Engineer: The target is a halobacterial output domain-containing protein from Halobacteriales, possibly just one domain of it, and the binder is an antibody Fv.

Target: MNGELVVEYDEEFDRHVVEFDADDDRSTSEVVVYAVSEVSGEEPTTLRPLGTVIDPDALDTIFDRCPDDDRGDAHISFEYEGYEVTVFSHGRLTITESRT

Starting design: VH: QVQLTESGPGLVAPSQSLSITCTVSGFSLTDYQVHWVRQPPGKGLEWLVVIFLSGSTDYNSALKSRLSISKDNSKSQVFLKMNSLQTDDTAMYYCARNRVLKYWGQGTTLTVSS VL: DIELTQSPATLSVTPGDSVSLSCRASQSVRYRLHWYQQKSHESPRLLIKYAKHRESGIPSRFSGSGSGTDFTLSINSVETEDFGMYFCQQDRKLPATFGGGTKLEIK

Modelled complex:
Amino acid sequence: MNGELVVEYDEEFDRHVVEFDADDDRSTSEVVVYAVSEVSGEEPTTLRPLGTVIDPDALDTIFDRCPDDDRGDAHISFEYEGYEVTVFSHGRLTITESRT
Amino acid sequence: QVQLTESGPGLVAPSQSLSITCTVSGFSLTDYQVHWVRQPPGKGLEWLVVIFLSGSTDYNSALKSRLSISKDNSKSQVFLKMNSLQTDDTAMYYCARNRVLKYWGQGTTLTVSS
Amino acid sequence: DIELTQSPATLSVTPGDSVSLSCRASQSVRYRLHWYQQKSHESPRLLIKYAKHRESGIPSRFSGSGSGTDFTLSINSVETEDFGMYFCQQDRKLPATFGGGTKLEIK
Repeated sequence: MNGELVVEYDEEFDRHVVEFDADDDRSTSEVVVYAVSEVSGEEPTTLRPLGTVIDPDALDTIFDRCPDDDRGDAHISFEYEGYEVTVFSHGRLTITESRT
Repeated sequence: QVQLTESGPGLVAPSQSLSITCTVSGFSLTDYQVHWVRQPPGKGLEWLVVIFLSGSTDYNSALKSRLSISKDNSKSQVFLKMNSLQTDDTAMYYCARNRVLKYWGQGTTLTVSS
Repeated sequence: DIELTQSPATLSVTPGDSVSLSCRASQSVRYRLHWYQQKSHESPRLLIKYAKHRESGIPSRFSGSGSGTDFTLSINSVETEDFGMYFCQQDRKLPATFGGGTKLEIK
């Protein structure tokens, strides 16, 4: 059974952090939606569809586009639900409040 | 620059309905959730309801049967309605932005009295 | 609902004293505990979010600590403008709830 995703807070950088395993059955897109749901308090089913702001398939393939030895440095950032979301190739994402 | 301003009727008779408006500026209601919180005179704070970016809502279950919240994104307004008012609904009513309530309005006083 | 119990209800102190305000949750709220100050006739002001993160513009004499169920707001060397009410709030689970408050008053 997949474990509960744990959203932590990094006070040094004022951001939410989720670490997720490459072996997780959930897609990266599902992890993003879950994490933003936890940070915002809104149910996942009522969030704006992630595909309206980023191609979920492109998000899921970020890990395959790294140069050989530096996959840990690859990332993609986008705005979603009033947050800036950054997804890292080794199963880390960060969420910060967007400033408007 | 971020501002929230509550406005309401001030004085209402028991059993009537309340309608309070939160007018916002410096941000879009399509991007941020808005909460309502009340404070009876000399007492603590009570969270009432949130309206999310999408328009979905969550209510304090103790008050859910009497509350409704809606918004008009184009007018930058959030509306709180409460039915069947009683004297213990007398309070200062605040709207606030973000899940962590950083930006607060100045509040508007509701007095429920016959 | 998650209850937050603040203690003491009232702290009477002289400016320059250092104080600690307690907030205890009925179940774990992990890091989702926030502290507010409220002066007479004013809206609440966010001091500390996520247990420990001091908001921009808040004096360094304010600090937060704790996690899970037990939280502390510390004020080193209380100043005259610090007198007022202090509330903790959790938003881990809806409904969001506030503690009953601690009044900080001049001795």

Where is the site?

Analyst: It is an acidic surface spanning the N-terminal stretch from E4 to H16, a helix end and loop from E38 to T46, E81 to Y83, and the tail around E97. Target residues have no prefix, while H: and L: mark the heavy and light chains, each numbered sequentially. All structures and binding effects here are computed and would need testing in the laboratory.

Engineer: Round one combines H:Y32->H, H:F52->R, H:S54->K and H:R99->H. H:Y32 hydrogen-bonds to the S98 backbone, H:F52 rests against G41 and E42, and H:S54 bonds to E42 and the T46 backbone. H:R99 bonds to the E38 and V39 backbone. What happens?

Analyst: The set is predicted to destabilize the complex greatly, and no reliable pose emerges. New positive charges might seem to suit an acidic surface, but they probably cannot replace so much fitted contact. No single mutation can be blamed.

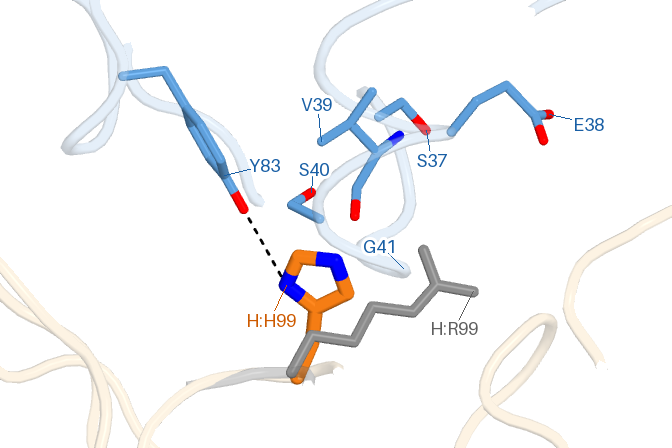
H:R99->H near target residues S37 to G41 and Y83, with the old side chain gray, the new one orange and the target blue. Throughout, dashed lines are the polar contacts of just the one model drawn; only those that persist from model to model count as bonds in the text.

Engineer: Round two pairs H:F52->R and H:R99->L with L:K49->N and L:H53->R. L:K49 forms a salt bridge with D14, while L:H53 contacts Y9, D14 and the E11 backbone.

Analyst: This is a far poorer predicted binder, with no trustworthy placement. Leucine cannot donate arginine's side-chain hydrogen bonds, and both chains lose contacts together, which may be too much. The starting design stays.

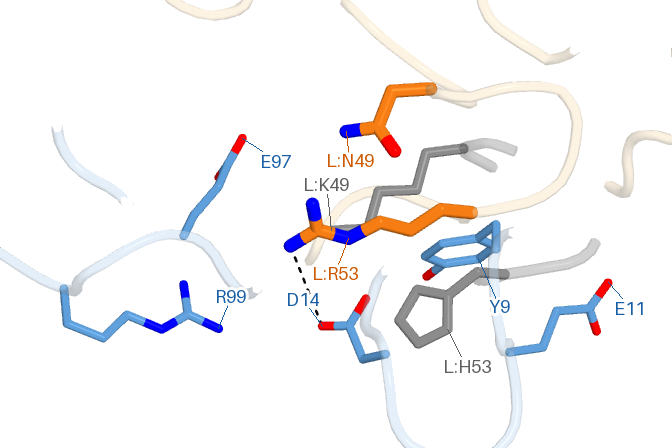
L:H53->R and L:K49->N beside Y9, E11, D14, E97 and the target's R99.

Engineer: Round three is H:D31->S alone. The aspartate only grazes E81, G82 and T100.

Analyst: Predicted binding is essentially unchanged, so it is not kept. Serine still brushes E81 and G82, while the L:Y50 bond to H16 and the L:K52 contact with E11 drop out. The position seems too peripheral for its charge to matter much.

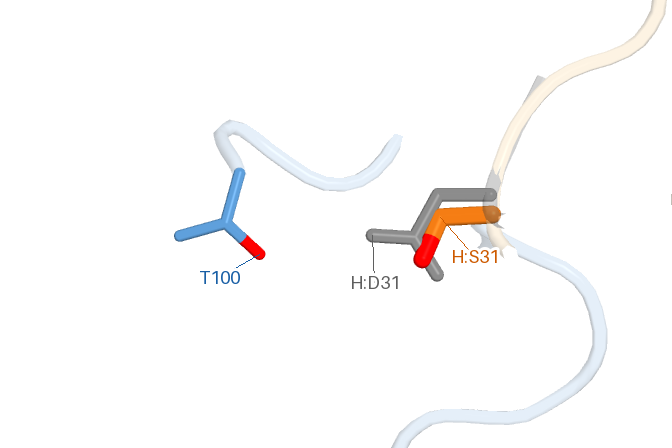
H:D31->S with T100.

Engineer: What about H:L53->V in round four? The leucine lies against E81.

Analyst: It is predicted to stabilize the complex and gives the new working design. Valine lies against E81 too. A shorter, less flexible side chain may fit more easily, though the contacts themselves don't explain the gain.

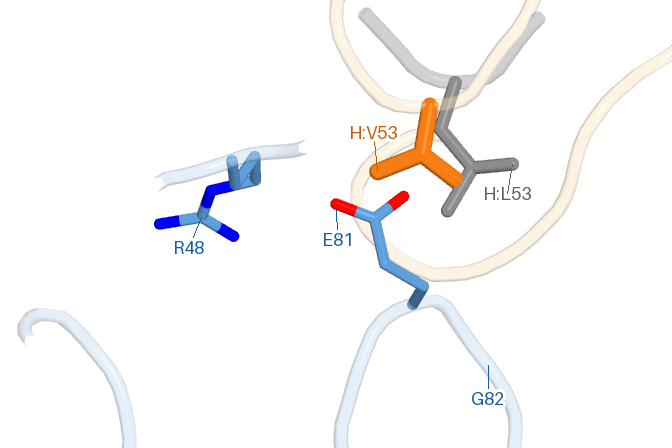
H:L53->V among R48, E81 and G82.

Engineer: Round five brings H:Y32->W, H:R99->E, L:Y31->F and L:Y50->G. H:Y32 now contacts E97, S98 and T100, and H:R99 still holds the helix end. L:Y31 meets V7, E8 and Y9, and L:Y50 meets Y9 and H16.

Analyst: The variant is a much poorer predicted binder, with no dependable pose, and is dropped. Glutamate would face backbone carbonyls on an already negative surface, and glycine removes a whole ring. Either could contribute, but neither is isolated.

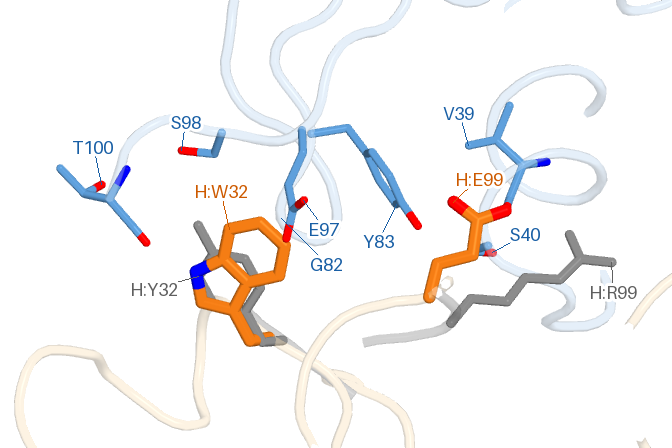
H:R99->E and H:Y32->W laid onto the earlier design's pose, near V39, S40, Y83, E97 and T100.

Engineer: Round six is L:D91->S, at a residue with no persistent target contact.

Analyst: That alone is predicted to destabilize the complex severely, leaving the pose uncertain. Target contacts offer no explanation. The aspartate may support the antibody's own loops, and it stays.

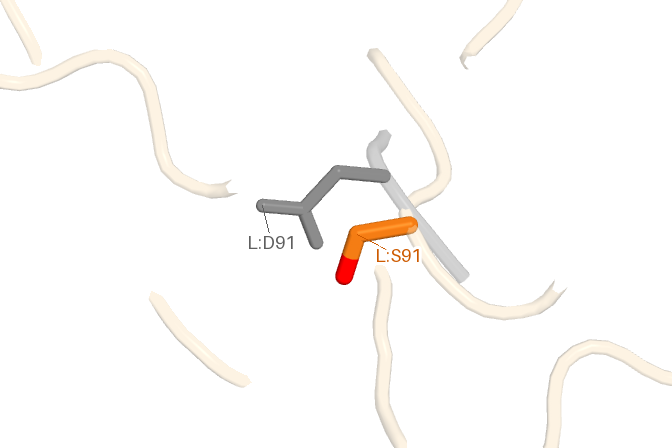
L:D91->S, with no target residue close enough to draw.

Engineer: Round seven returns to H:D31->S, now alongside H:V53. The aspartate skims E81 and G82.

Analyst: Again the prediction hardly moves, and aspartate remains. Serine skims the same residues. H:S56 gains a bond to T46 and H:R99 leans on V39, but light-chain bonds to H16 and E11 disappear, so the shifts may cancel.

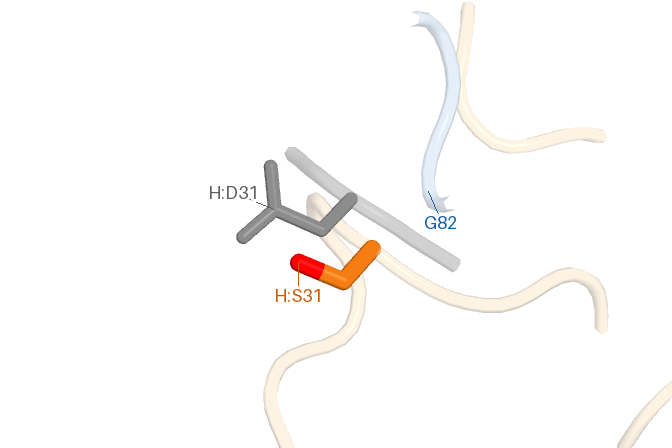
H:D31->S next to G82.

Engineer: Round eight has H:Y32->L, H:F52->S, H:V53->R and L:H53->Y. The old residues respectively meet the tail, G41 and E42, E81, and the region from Y9 to D14.

Analyst: Together they make a far poorer predicted binder that cannot be placed reliably, so the working design stands. Losing the heavy-chain rings while enlarging the other positions plausibly spoils the shape match.

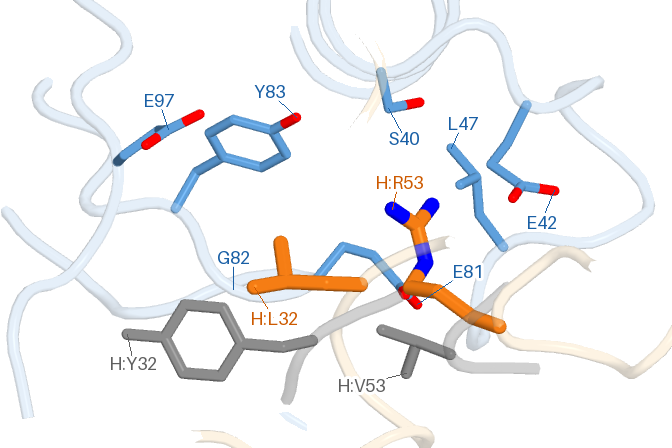
H:V53->R and H:Y32->L near S40, E42, E81, Y83 and E97.

Engineer: Round nine combines H:Y32->K, H:V34->I, H:D58->A and L:L94->N. Only the tyrosine has steady target contacts, lying on E97 and T100 and bonding to the S98 and T100 backbone.

Analyst: The combination is predicted to stabilize the complex, and all four carry forward. H:K32 keeps the S98 bond and forms a salt bridge with E97, while the other three make no steady contact. H:S56 gains a bond to T46, as H:N98 loses its bond to E97 and L:Y50 its bond to H16. A more positive binder may suit this surface, but the credit cannot be divided.

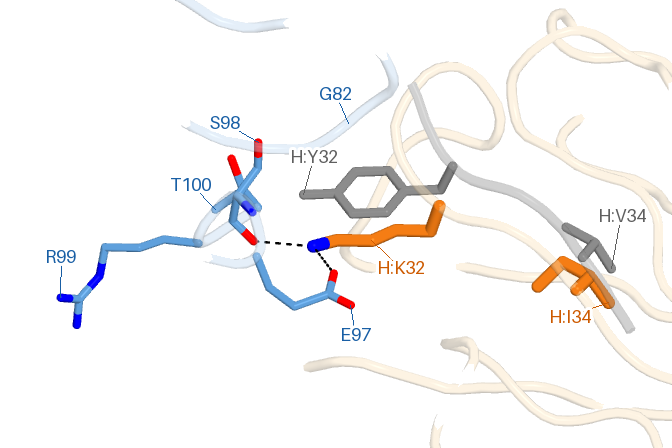
H:Y32->K and H:V34->I with G82 and target residues E97 to T100.

Engineer: In round ten, L:Y31->L replaces a ring that lies along E8, Y9 and H16 and bonds to H16 and the V7 backbone.

Analyst: Predicted binding stays about level, and tyrosine is retained. Leucine makes no lasting contact, but the neighbors rearrange. L:R30 trades V7 and E8 for E4, L:Y50 regains its H16 bond, and L:K49 leans on Y9 as L:H53 loses its bond there. That may compensate.

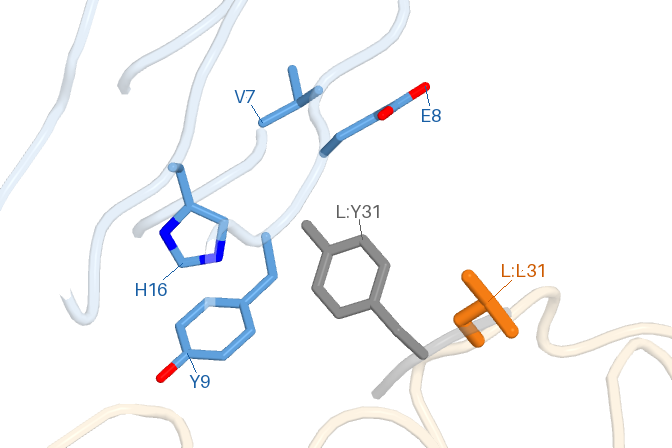
L:Y31->L facing V7, E8, Y9 and H16.

Engineer: Round eleven, H:S54->A, removes a hydroxyl that bonds to E42.

Analyst: It makes little predicted difference and is not adopted. Alanine settles against R48 instead. The serine's bond seems dispensable, perhaps because H:S56 also serves E42.

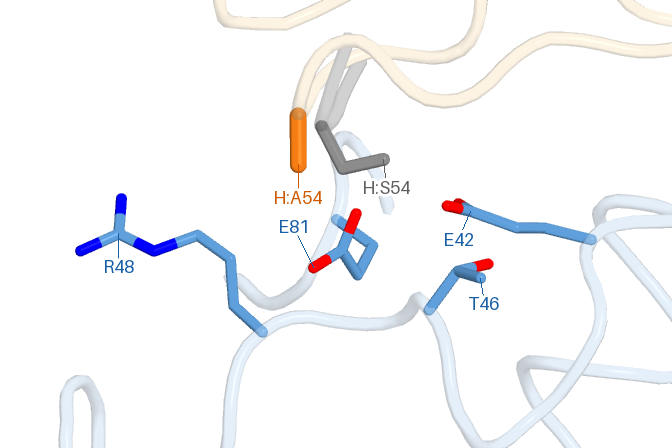
H:S54->A amid E42, T46, R48 and E81.

Engineer: Round twelve is L:A96->L. The alanine has no steady contact with the target.

Analyst: This is a better predicted binder and becomes the working design. Leucine makes no steady contact either, yet H:R99 moves its backbone bonding from E38 and V39 to S40, and L:R32 takes up the E38 backbone. H:N98 regains E97 while H:K32 loses its salt bridge. The larger side chain may fill space between the antibody's chains and reposition the loops.

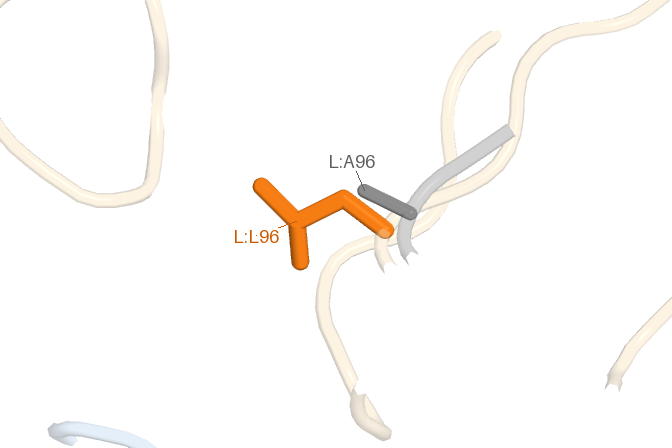
L:A96->L, with no target residue within drawing range.

Engineer: Round thirteen tries H:F52->Q, where the ring covers G41 and E42.

Analyst: The mutation is predicted to destabilize the complex, so phenylalanine stays. Glutamine touches E42 but not G41, and the H:S56 bond to T46 goes. Glycine leaves its backbone exposed, and a flat ring probably covers it better than a flexible polar chain.

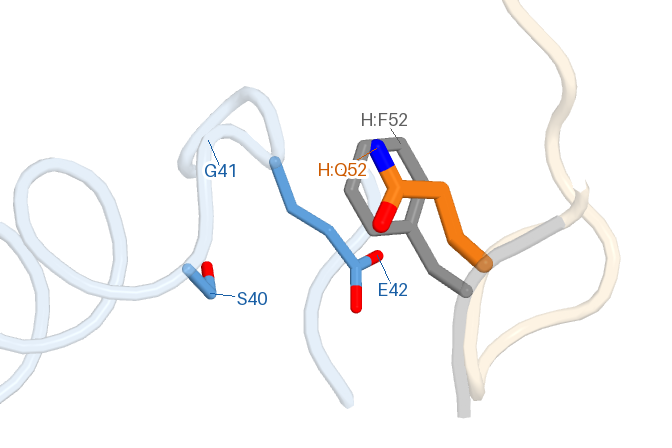
H:F52->Q beside S40, G41 and E42.

Engineer: Round fourteen is L:N94->L, restoring the original residue. By now the asparagine bonds to the G41 backbone.

Analyst: The reversal is a far poorer predicted binder and is rejected. Leucine has no stable contact, and H:S56 again loses its T46 bond. The amide probably helps anchor the present arrangement. Earlier designs did dock with leucine here, so its cost may depend on the other mutations.

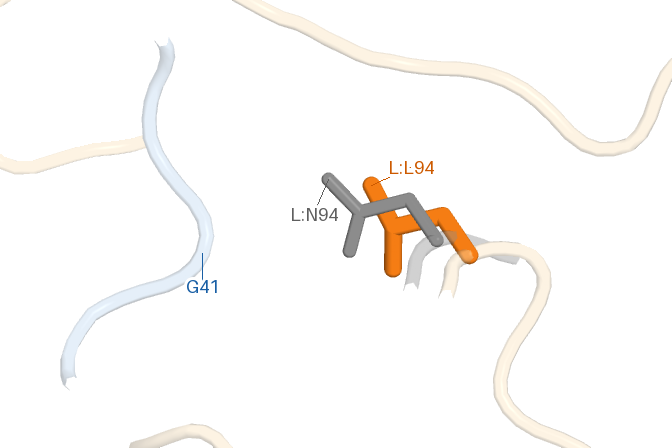
L:N94->L near G41.

Engineer: Round fifteen makes L:K49->R, at the framework lysine that pairs with D14.

Analyst: The complex is predicted to be about as stable as before, so lysine remains. Arginine keeps the charge but only brushes Y9, D14 and E97, suggesting that this salt bridge is not essential.

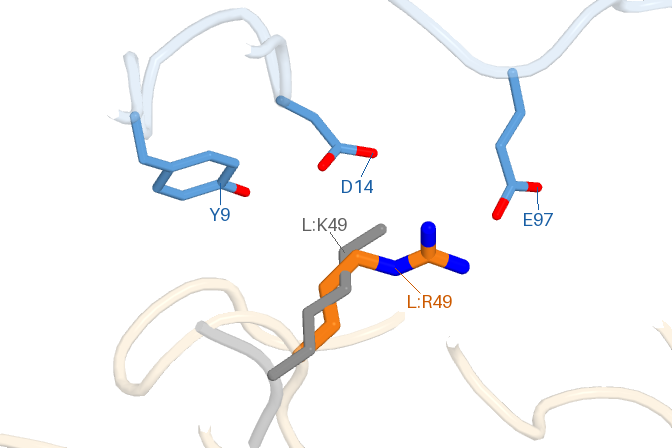
L:K49->R with Y9, D14 and E97.

Engineer: Which design comes out best overall?

Analyst: The one from round twelve, carrying H:Y32->K, H:V34->I, H:L53->V, H:D58->A, L:L94->N and L:A96->L. It is a far better predicted binder than the start, with a confidently modelled interface.

Final design: VH: QVQLTESGPGLVAPSQSLSITCTVSGFSLTDKQIHWVRQPPGKGLEWLVVIFVSGSTAYNSALKSRLSISKDNSKSQVFLKMNSLQTDDTAMYYCARNRVLKYWGQGTTLTVSS VL: DIELTQSPATLSVTPGDSVSLSCRASQSVRYRLHWYQQKSHESPRLLIKYAKHRESGIPSRFSGSGSGTDFTLSINSVETEDFGMYFCQQDRKNPLTFGGGTKLEIK

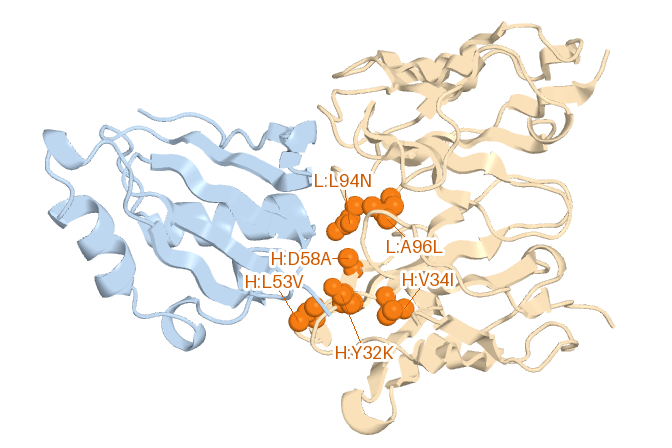
The whole final complex, with the target pale blue, the binder pale orange and side chains that differ from the start as orange spheres.

Engineer: So what does this target want from a binder?

Analyst: The predictions favor hydrogen-bond donors facing the backbone from E38 to G41, supplied by L:R32, H:R99, H:Q33 and L:N94, with the ring of H:F52 over G41 and E42. They also favor compact valine at H:53 beside E81 and leucine over alanine at L:96.

Elsewhere in the model, H:K32 and H:N98 hold the tail, and H:S56 bonds to E42 and T46. L:Y31, L:Y50 and L:H53 cover the region around Y9 and H16, while L:R30, L:K49 and L:R92 pair with E4, D14 and E38. The particular substitutions tried alone at H:31, H:54, L:31 and L:49 change little.

The predictions argue against glutamine at H:52, leucine at L:94 in this background, and serine in place of L:D91, even though it has no steady target contact. They also discourage replacing several interface residues at once. Every variant lacking H:R99 fares badly, though that change is never tested alone.